# Side-chain chemistry of a minibinder against a clostridial ORF6C domain-containing protein

A surface that mixes nonpolar and charged side chains asks two things of a binder: it must cover the nonpolar groups closely, and it must do so without stranding charges away from water or a partner. Such a site, largely helical, lies on the target studied here, an ORF6C domain-containing protein from Clostridium. The sequence may represent one domain of that protein.

Target sequence: MNNLVLKEKQEFMGIQIPVIEGGFGEGQKVVLAKTVAEIHQYENGEKSINLLINRNIDRFDSNDLINLCNENFKVSARNLGFITSNAQKQCFLLSQRGYTKLVAMMDNSNDKKWDVMNNLIDDYFSMRNQLSSGQAPKEISAIDLFESQLLALREVESRVEEVDKKFEDLPLIGGEPEELQKTVRQVGTKALGGHGSPAYKDKSLSSKVYKNVWKFVKEQFNVNTYKAIKRKYLSKAKEIAESYTLPFYLQEEIELINSQGKMNI

Starting minibinder, 78 residues: SLESAKEALDIVESAIDNDPEYKNDPDIAFLYINLAAIYINLLRKRKRRGEVDDDDKTEEEIKALQDKSADLFLSVLD

Predicted structure:
Amino acid sequence: MNNLVLKEKQEFMGIQIPVIEGGFGEGQKVVLAKTVAEIHQYENGEKSINLLINRNIDRFDSNDLINLCNENFKVSARNLGFITSNAQKQCFLLSQRGYTKLVAMMDNSNDKKWDVMNNLIDDYFSMRNQLSSGQAPKEISAIDLFESQLLALREVESRVEEVDKKFEDLPLIGGEPEELQKTVRQVGTKALGGHGSPAYKDKSLSSKVYKNVWKFVKEQFNVNTYKAIKRKYLSKAKEIAESYTLPFYLQEEIELINSQGKMNI
Amino acid sequence: SLESAKEALDIVESAIDNDPEYKNDPDIAFLYINLAAIYINLLRKRKRRGEVDDDDKTEEEIKALQDKSADLFLSVLD
């Protein structure tokens, strides 16, 4: 769709921003380069933002950035007052994704850069928690959460507590996957009768046993992969693996193979 | 504490550096950015109290953390 439609404005960080349809898709929140300059308090306004965009143009694609001065949008943009001169060669419109990229490209000394990035990260984890709780995501709710999560963080200490909680809720990282794998391997090897047993040396049977130990552990955490187990549960996952008992059919297979090994002396 | 924040930051940084699967995972990348911000704030508090050994080295560390945070943020978006 080549026409731009200005919808109701929404508040963002104390600034009213237009909801524009057309450029990137229906209902998508978009922002003009001029508005970005206002949000981030650039003294030279749109010129400074245009320079930043042009220096980094290779990082923007058609889903991030549109020049409204091109033939497809020029008439609509002029009618809405976004283009004020026939000689104007650049009027950049940024999608949410394009704006987010642009913010990350700003100088590290820009305080609004970090405020925007922190708010976007907070919104990400808020939406992720809604999805993890089994709530259906609401498209209107996502916009409402974005605005309601623009609450300024008041103290570094309350941020510390939230990050500690997020760290505990991460999947296993660093050496933690190897620790759990080692425990599962030890449990499976013991169940097979030890490293020297014929059942351990039988690749088909040993593979069945290790898979069965993993299946037992993964079922207790309702996950499809052990990498989805939260790091706060590493000790519990090890404890659960150590509580593993062979199902009867595997116990019979192990006893049979290990008895055959004794007979083949 | 500064030691706890540094330990958590090092764990996440090692995971990102050693496993491409984690580099573009927003859960991991955004946690790094949050931990880095906390660690930077604690470093700045120590610098204001005169408790750092080398002011220039501390500022270099802060810049490196900010630069990595911005790069990870962009990487998640790409």

Every structure and outcome below is a computational prediction, and none comes from experiment. All mutations are in the binder. Each design is made from and compared with the best one so far, called the reference, which is initially the starting minibinder.

## Tyr22Lys and Phe73Glu

With Tyr22Lys and Phe73Glu, the modelled interface deteriorates sharply, and the binder cannot be placed reliably. Tyr22, in helix 2, has no consistent target contact in the reference. Phe73, in helix 4, covers target Thr100, Ala104, Met117, Leu120 and Ile121. The likelier culprit is therefore the glutamate, whose charge would be costly to bury in this mostly nonpolar patch.

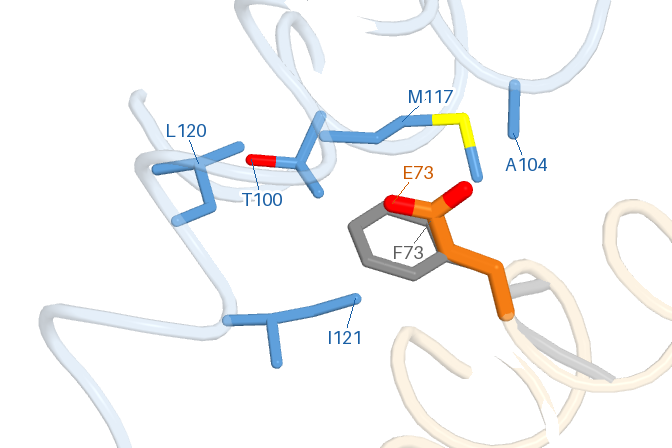
Phe73Glu beside target Thr100, Ala104, Met117, Leu120 and Ile121, with the old side chain gray, the new one orange and target residues blue, as in all close-ups. In every panel, a dashed line is a polar contact in that particular model; the text counts only contacts that most of the models share.

## Asp27Thr, Asn41Tyr and Asp78Asn

Asp27Thr, Asn41Tyr and Asp78Asn have a strongly negative predicted effect, leaving no dependable binding geometry. In the reference, Asp27 of helix 3 hydrogen-bonds to target Tyr124 and forms a salt bridge with Arg128, while the terminal Asp78 pairs with target Arg59 and Lys101. Asn41 has no regular partner. Neutral replacements cannot make those salt bridges, although the individual costs are unresolved.

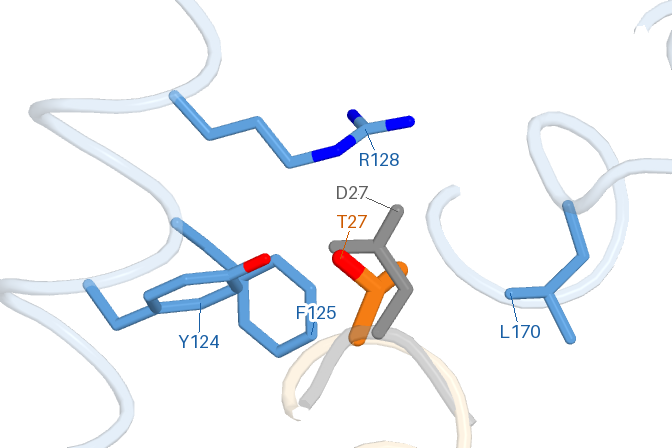
Asp27Thr near target Tyr124, Phe125 and Arg128.

## Phe30Val, Asn41Val and Ala70Ile

Combining Phe30Val, Asn41Val and Ala70Ile makes the modelled interface deteriorate severely, and the binder's position becomes uncertain. The ring of Phe30 lies against target Ile121, Tyr124 and Phe125, a surface probably too broad for valine. Ala70 only grazes target Ala104, Lys113 and Met117, but may have little room to grow. Both new valines and the isoleucine are also β-branched, which helices tend to disfavor.

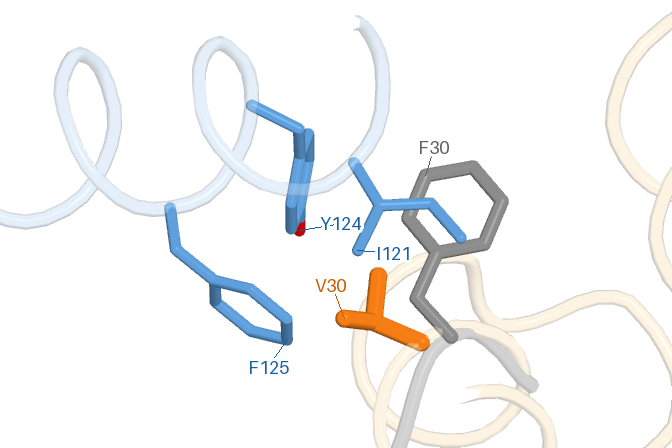
Phe30Val beside target Ile121, Tyr124 and Phe125.

## Asp67Leu, Ser69Val and Phe73Val

For Asp67Leu, Ser69Val and Phe73Val, the predicted effect is strongly negative, with no trustworthy complex. Leucine cannot reproduce the hydrogen bond from Asp67 to target Asn108. Valine adds bulk where Ser69 meets target Trp114 and removes much of it at position 73. Any of these changes in helix 4 could contribute.

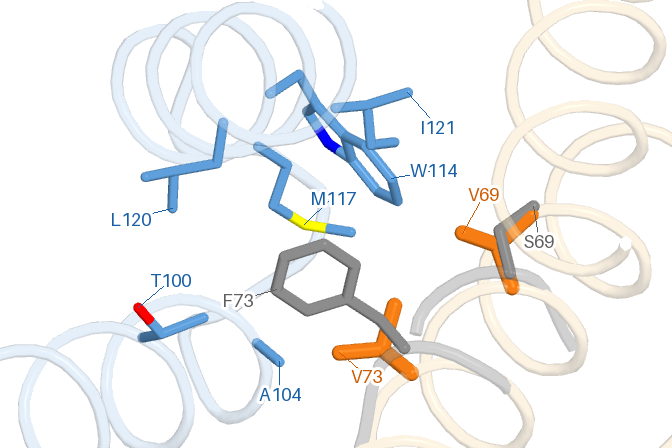
Phe73Val and Ser69Val near target Ala104, Trp114, Met117 and Ile121.

## Ile33Val, Gln66Arg and Phe73Ile

With Ile33Val, Gln66Arg and Phe73Ile, the modelled interface improves greatly, and this design becomes the reference. Val33 retains the contact with target Ile121. Arg66 lies against target Asn108 and Trp114, as glutamine did, and adds a salt bridge to Asp111. Ile73 touches only Ala104 and Met117 of the target patch that phenylalanine covered.

The binder also shifts. Its Arg44 now pairs with target Asp111, Leu77 makes a backbone hydrogen bond to target Arg97, and Pro26 leaves target Tyr124. Smaller nonpolar side chains may let the helices settle where these polar contacts can form, but no mutation can be credited alone.

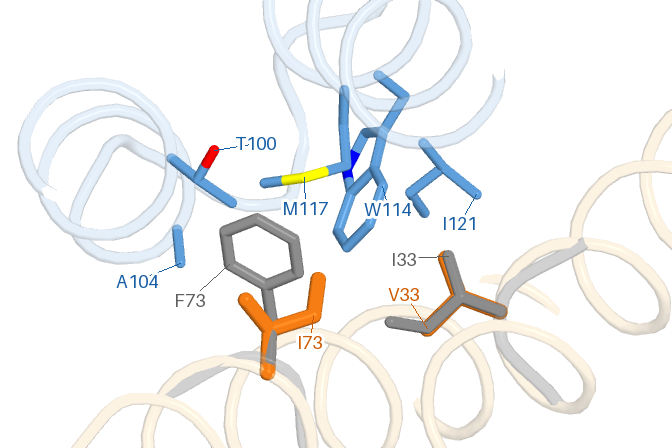
Phe73Ile and Ile33Val among target Thr100, Ala104, Trp114, Met117 and Ile121.

## Arg66Met and Leu77Tyr

Arg66Met and Leu77Tyr cause the modelled interface to deteriorate greatly, and no reliable arrangement emerges. Methionine offers a long chain for target Trp114 but no charge for Asp111. Near the end of helix 4, tyrosine may be too large for the place Leu77 occupies against target Thr100 and Lys101.

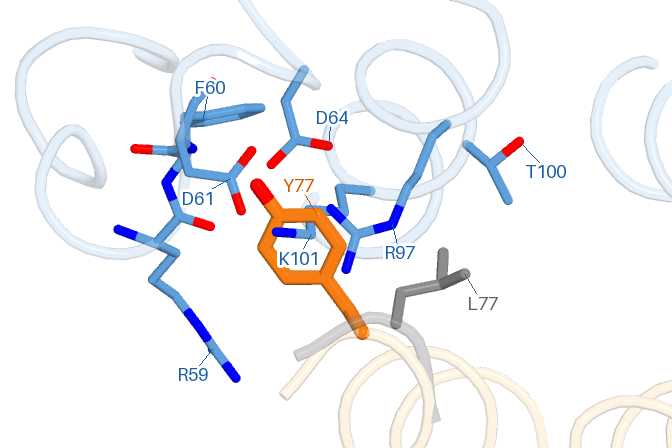
Leu77Tyr near target Arg59, Arg97, Thr100 and Lys101.

## Asn18Met, Phe30Gln and Arg66Lys

The predicted effect of Asn18Met, Phe30Gln and Arg66Lys is strongly negative, leaving the binding mode undefined. Asn18, in helix 1, only brushes target Val163. Lysine preserves the charge at position 66, though not the flat guanidinium group. The more drastic change is Gln30, which offers a polar amide to target Ile121, Tyr124 and Phe125 and may well account for the loss.

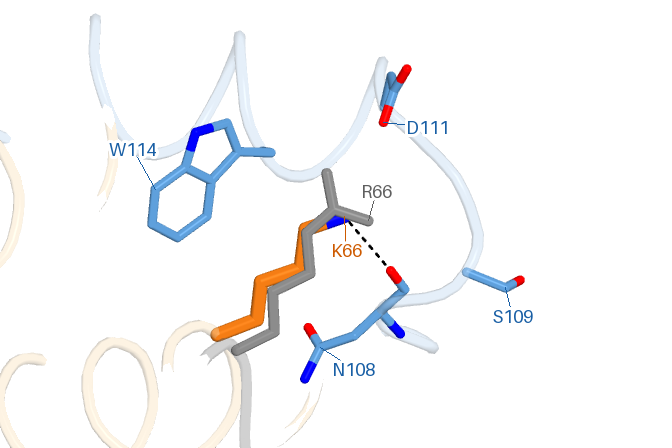
Arg66Lys beside target Asn108, Ser109, Asp111 and Trp114.

## Leu42Glu, Arg66Gln and Asp67Asn

Under Leu42Glu, Arg66Gln and Asp67Asn, the modelled interface deteriorates sharply and cannot be located with confidence. Restoring Gln66 removes the charge that pairs with target Asp111, while Asn67 could in principle still hydrogen-bond to target Asn108. Leu42 makes no lasting target contact, so any harm from glutamate might act through the binder's own fold.

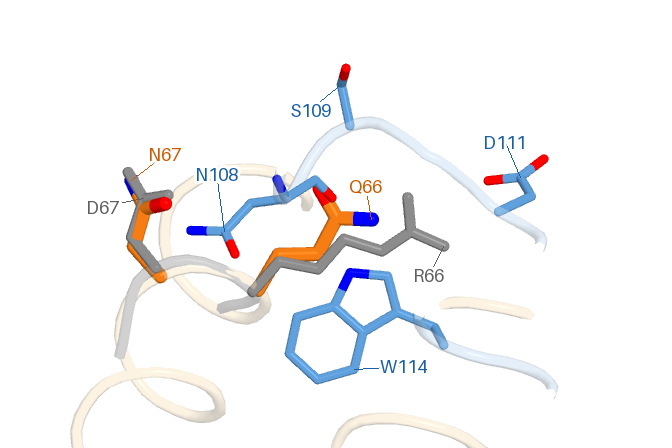
Arg66Gln and Asp67Asn near target Asn108, Ser109, Asp111 and Trp114.

## Tyr22Ala and Ala37Gln

Tyr22Ala and Ala37Gln have a positive predicted effect, and both are carried into the new reference. Alanine gives up a contact that Tyr22 makes with target Arg159 in the preceding reference. In helix 3, Ala37 only skims target Asn118, whereas the longer glutamine reaches Trp114. The binder's Arg66 also gains a hydrogen bond to the backbone of target Asn108. Fuller coverage around the tryptophan plausibly helps, though the two mutations are not separated.

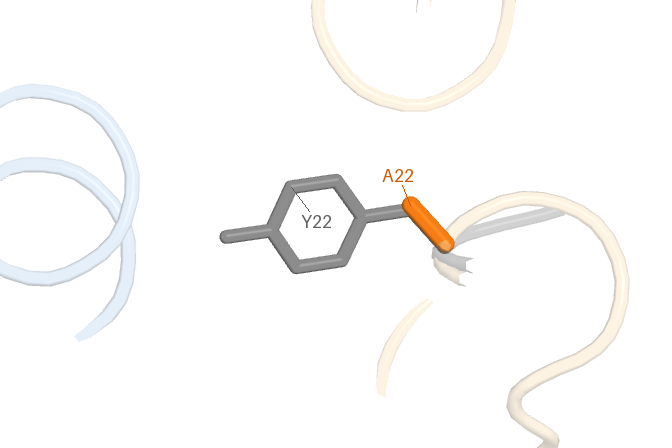
Tyr22Ala, with no target residue close enough to be drawn.

## Leu35Val and Asp67Ser

Leu35Val and Asp67Ser leave the modelled interface about as good as before, and neither is retained. Position 35 has no persistent target contact with either side chain. Serine loses the hydrogen bond to target Asn108 and only brushes it, while the binder's Pro26 regains target Tyr124. The Asp67 hydrogen bond thus appears dispensable here.

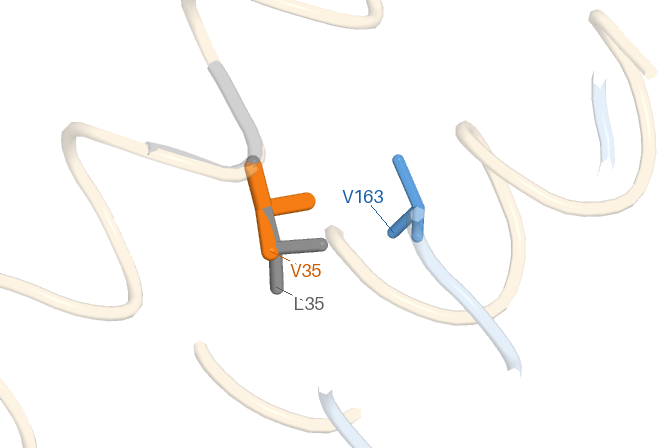
Leu35Val near target Val163.

## Asp27Glu, Arg44Ala and Ala70Phe

When Asp27Glu, Arg44Ala and Ala70Phe are combined, the predicted effect is strongly negative and no credible placement remains. Glutamate lengthens the acid that meets target Tyr124 and Arg128, and alanine removes the Arg44 salt bridge to target Asp111. Phenylalanine may crowd target Ala104, Asn108, Lys113 and Trp114, all lightly touched by Ala70.

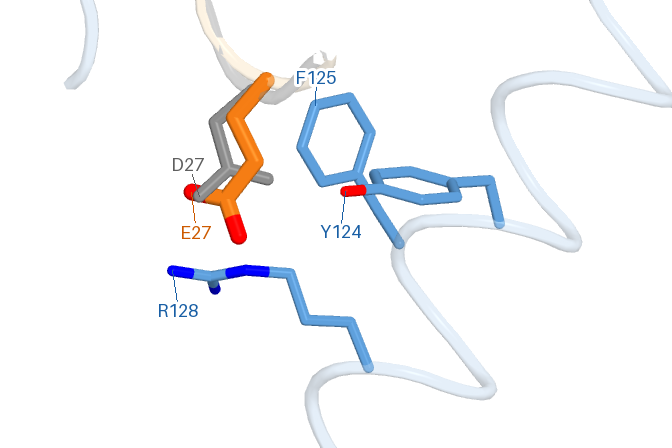
Asp27Glu beside target Tyr124, Phe125 and Arg128.

## Gln37Val, Leu77Gln and Asp78Gln

Gln37Val, Leu77Gln and Asp78Gln make the modelled interface deteriorate severely, with the binder's orientation unresolved. Valine may fall short of target Trp114. At the C-terminus, glutamines replace both the nonpolar contact with target Thr100 and Lys101 and the acid paired with target Arg59 and Lys101. Which change matters most is unclear.

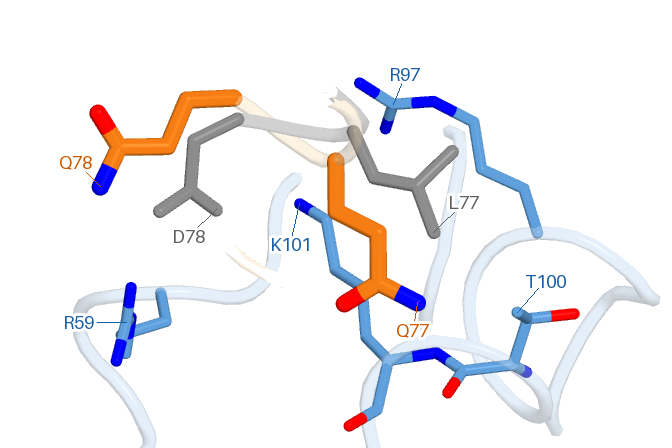
Leu77Gln and Asp78Gln near target Arg59, Arg97, Thr100 and Lys101.

## Leu35Met, Arg44His and Leu74Ile

With Leu35Met, Arg44His and Leu74Ile, the modelled interface deteriorates. His44 loses the salt bridge to target Asp111, and Arg66 loses its hydrogen bond to the target Asn108 backbone. Leu74 spans target Arg59, Lys101, Ala104 and Met105, but isoleucine, branching nearer the backbone, keeps only Ala104. New contacts from Met35 to target Val163 and from Pro26 to target Tyr124 apparently do not compensate.

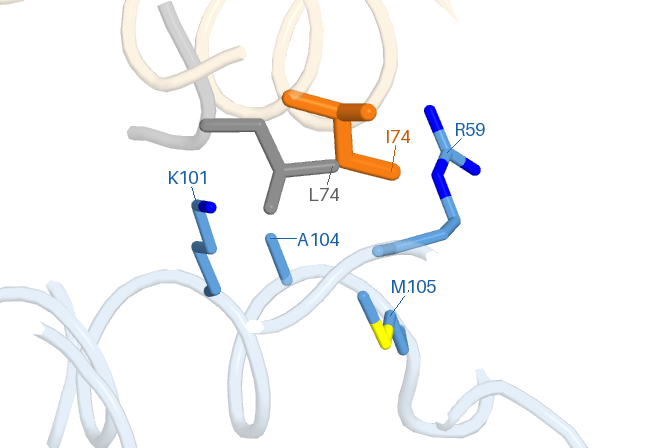
Leu74Ile beside target Arg59, Lys101, Ala104 and Met105.

## Asn34His and Asp78Lys

The predicted effect of Asn34His and Asp78Lys is roughly neutral, so the reference stands. Position 34 stays marginal, grazing target Ile121 and Asp122 instead of Ile121 and Phe125. Lys78 gives up the salt bridges to target Arg59 and Lys101 and, as the binder shifts, makes a backbone hydrogen bond to target Arg97. Tolerance of this charge reversal suggests that the terminal salt bridges are not essential.

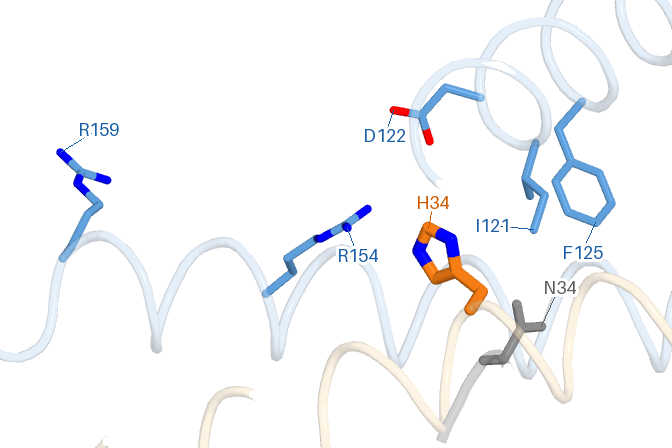
Asn34His near target Ile121, Asp122 and Phe125.

## Asp27Glu and Ser69Ile

Asp27Glu and Ser69Ile have a strongly negative predicted effect. Glu27 keeps the salt bridge to target Arg128 and touches Tyr124, but no longer hydrogen-bonds to it, perhaps because its carboxylate sits farther out. Ile69 still meets target Trp114. Elsewhere, the binder's Ile11 and Val12 gain target Val160 and Val156 respectively, and Gln37 hydrogen-bonds to target Asn118. The contacts alone do not explain so large a decline.

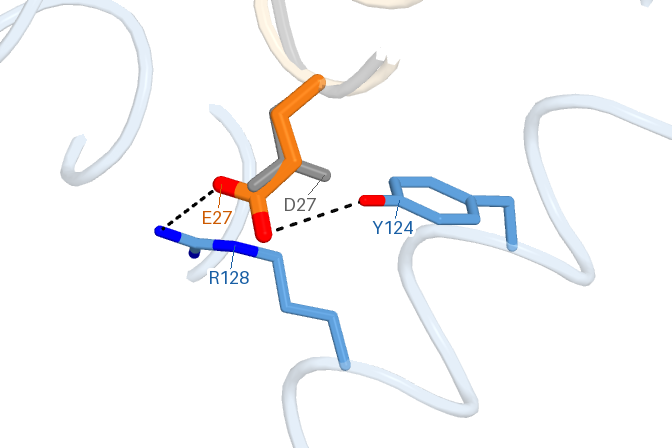
Asp27Glu beside target Tyr124 and Arg128.

## Asn18Tyr and Asp78Trp

After Asn18Tyr and Asp78Trp, the modelled interface deteriorates greatly. Neither residue at position 18 holds a target contact. Trp78 rests against target Asp58 and Arg59 in place of the terminal salt bridges, the binder shifts, and its Asp27 gains a salt bridge to target Arg159. Since lysine is tolerated at position 78, the bulky indole is a more plausible cause than the lost charge, although Tyr18 cannot be excluded.

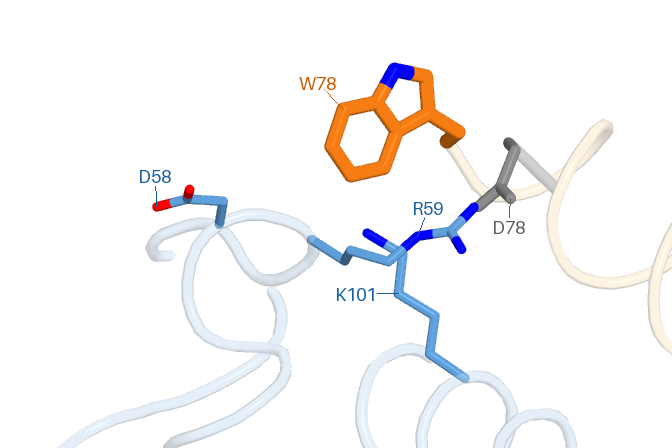
Asp78Trp near target Asp58, Arg59 and Lys101.

## Val33Trp, Arg66Trp and Ile73His

For Val33Trp, Arg66Trp and Ile73His, the predicted effect is strongly negative, and no convincing complex forms. Trp33 probably overfills the space beside target Ile121. Trp66 cannot form the salt bridge to target Asp111, and His73 presents a polar ring to target Ala104 and Met117.

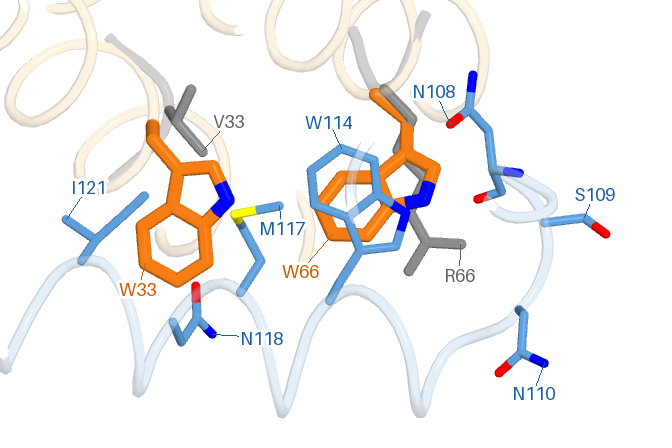
Arg66Trp and Val33Trp near target Asn108, Trp114, Met117 and Ile121.

## The final design

The best design carries Tyr22Ala, Ile33Val, Ala37Gln, Gln66Arg and Phe73Ile. Its modelled interface is confidently placed and greatly improved over the start.

Final sequence: SLESAKEALDIVESAIDNDPEAKNDPDIAFLYVNLAQIYINLLRKRKRRGEVDDDDKTEEEIKALRDKSADLILSVLD

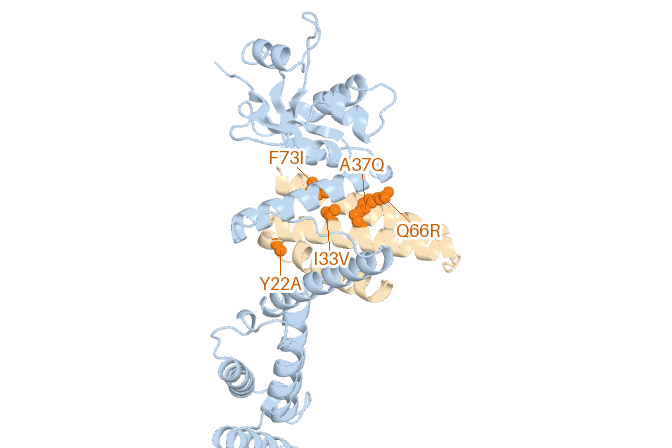
The whole final complex, with the target pale blue, the binder pale orange and side chains that differ from the start as orange spheres.

## What the target wants from a binder

Because mutations arrive in groups, preferences at single positions remain inferences. The predictions favor a nonpolar center on helices 3 and 4: Phe30 against target Ile121, Tyr124 and Phe125, a compact Val33 against target Ile121, and Ile73 against target Ala104 and Met117. Leucines at 74 and 77 extend this surface around target Lys101, while binder Ile11, Ala15 and Leu31 meet target Phe167 or Val163.

Around that center, they favor arginines at 44 and 66 for target Asp111, Gln37 and a small Ser69 beside target Trp114, and the short acid Asp27 for target Tyr124 and Arg128. Positions 34, 35, 67 and 78 accept at least one alternative with little predicted change.

The modelled outcomes argue against polar or charged residues at 30 and 73, added bulk at 33, 69 and 70, large aromatics at 77 and 78, and removal of either arginine. Even the conservative exchanges Asp27Glu and Leu74Ile lose specific contacts, so the predictions favor matching length and branching as well as charge and polarity.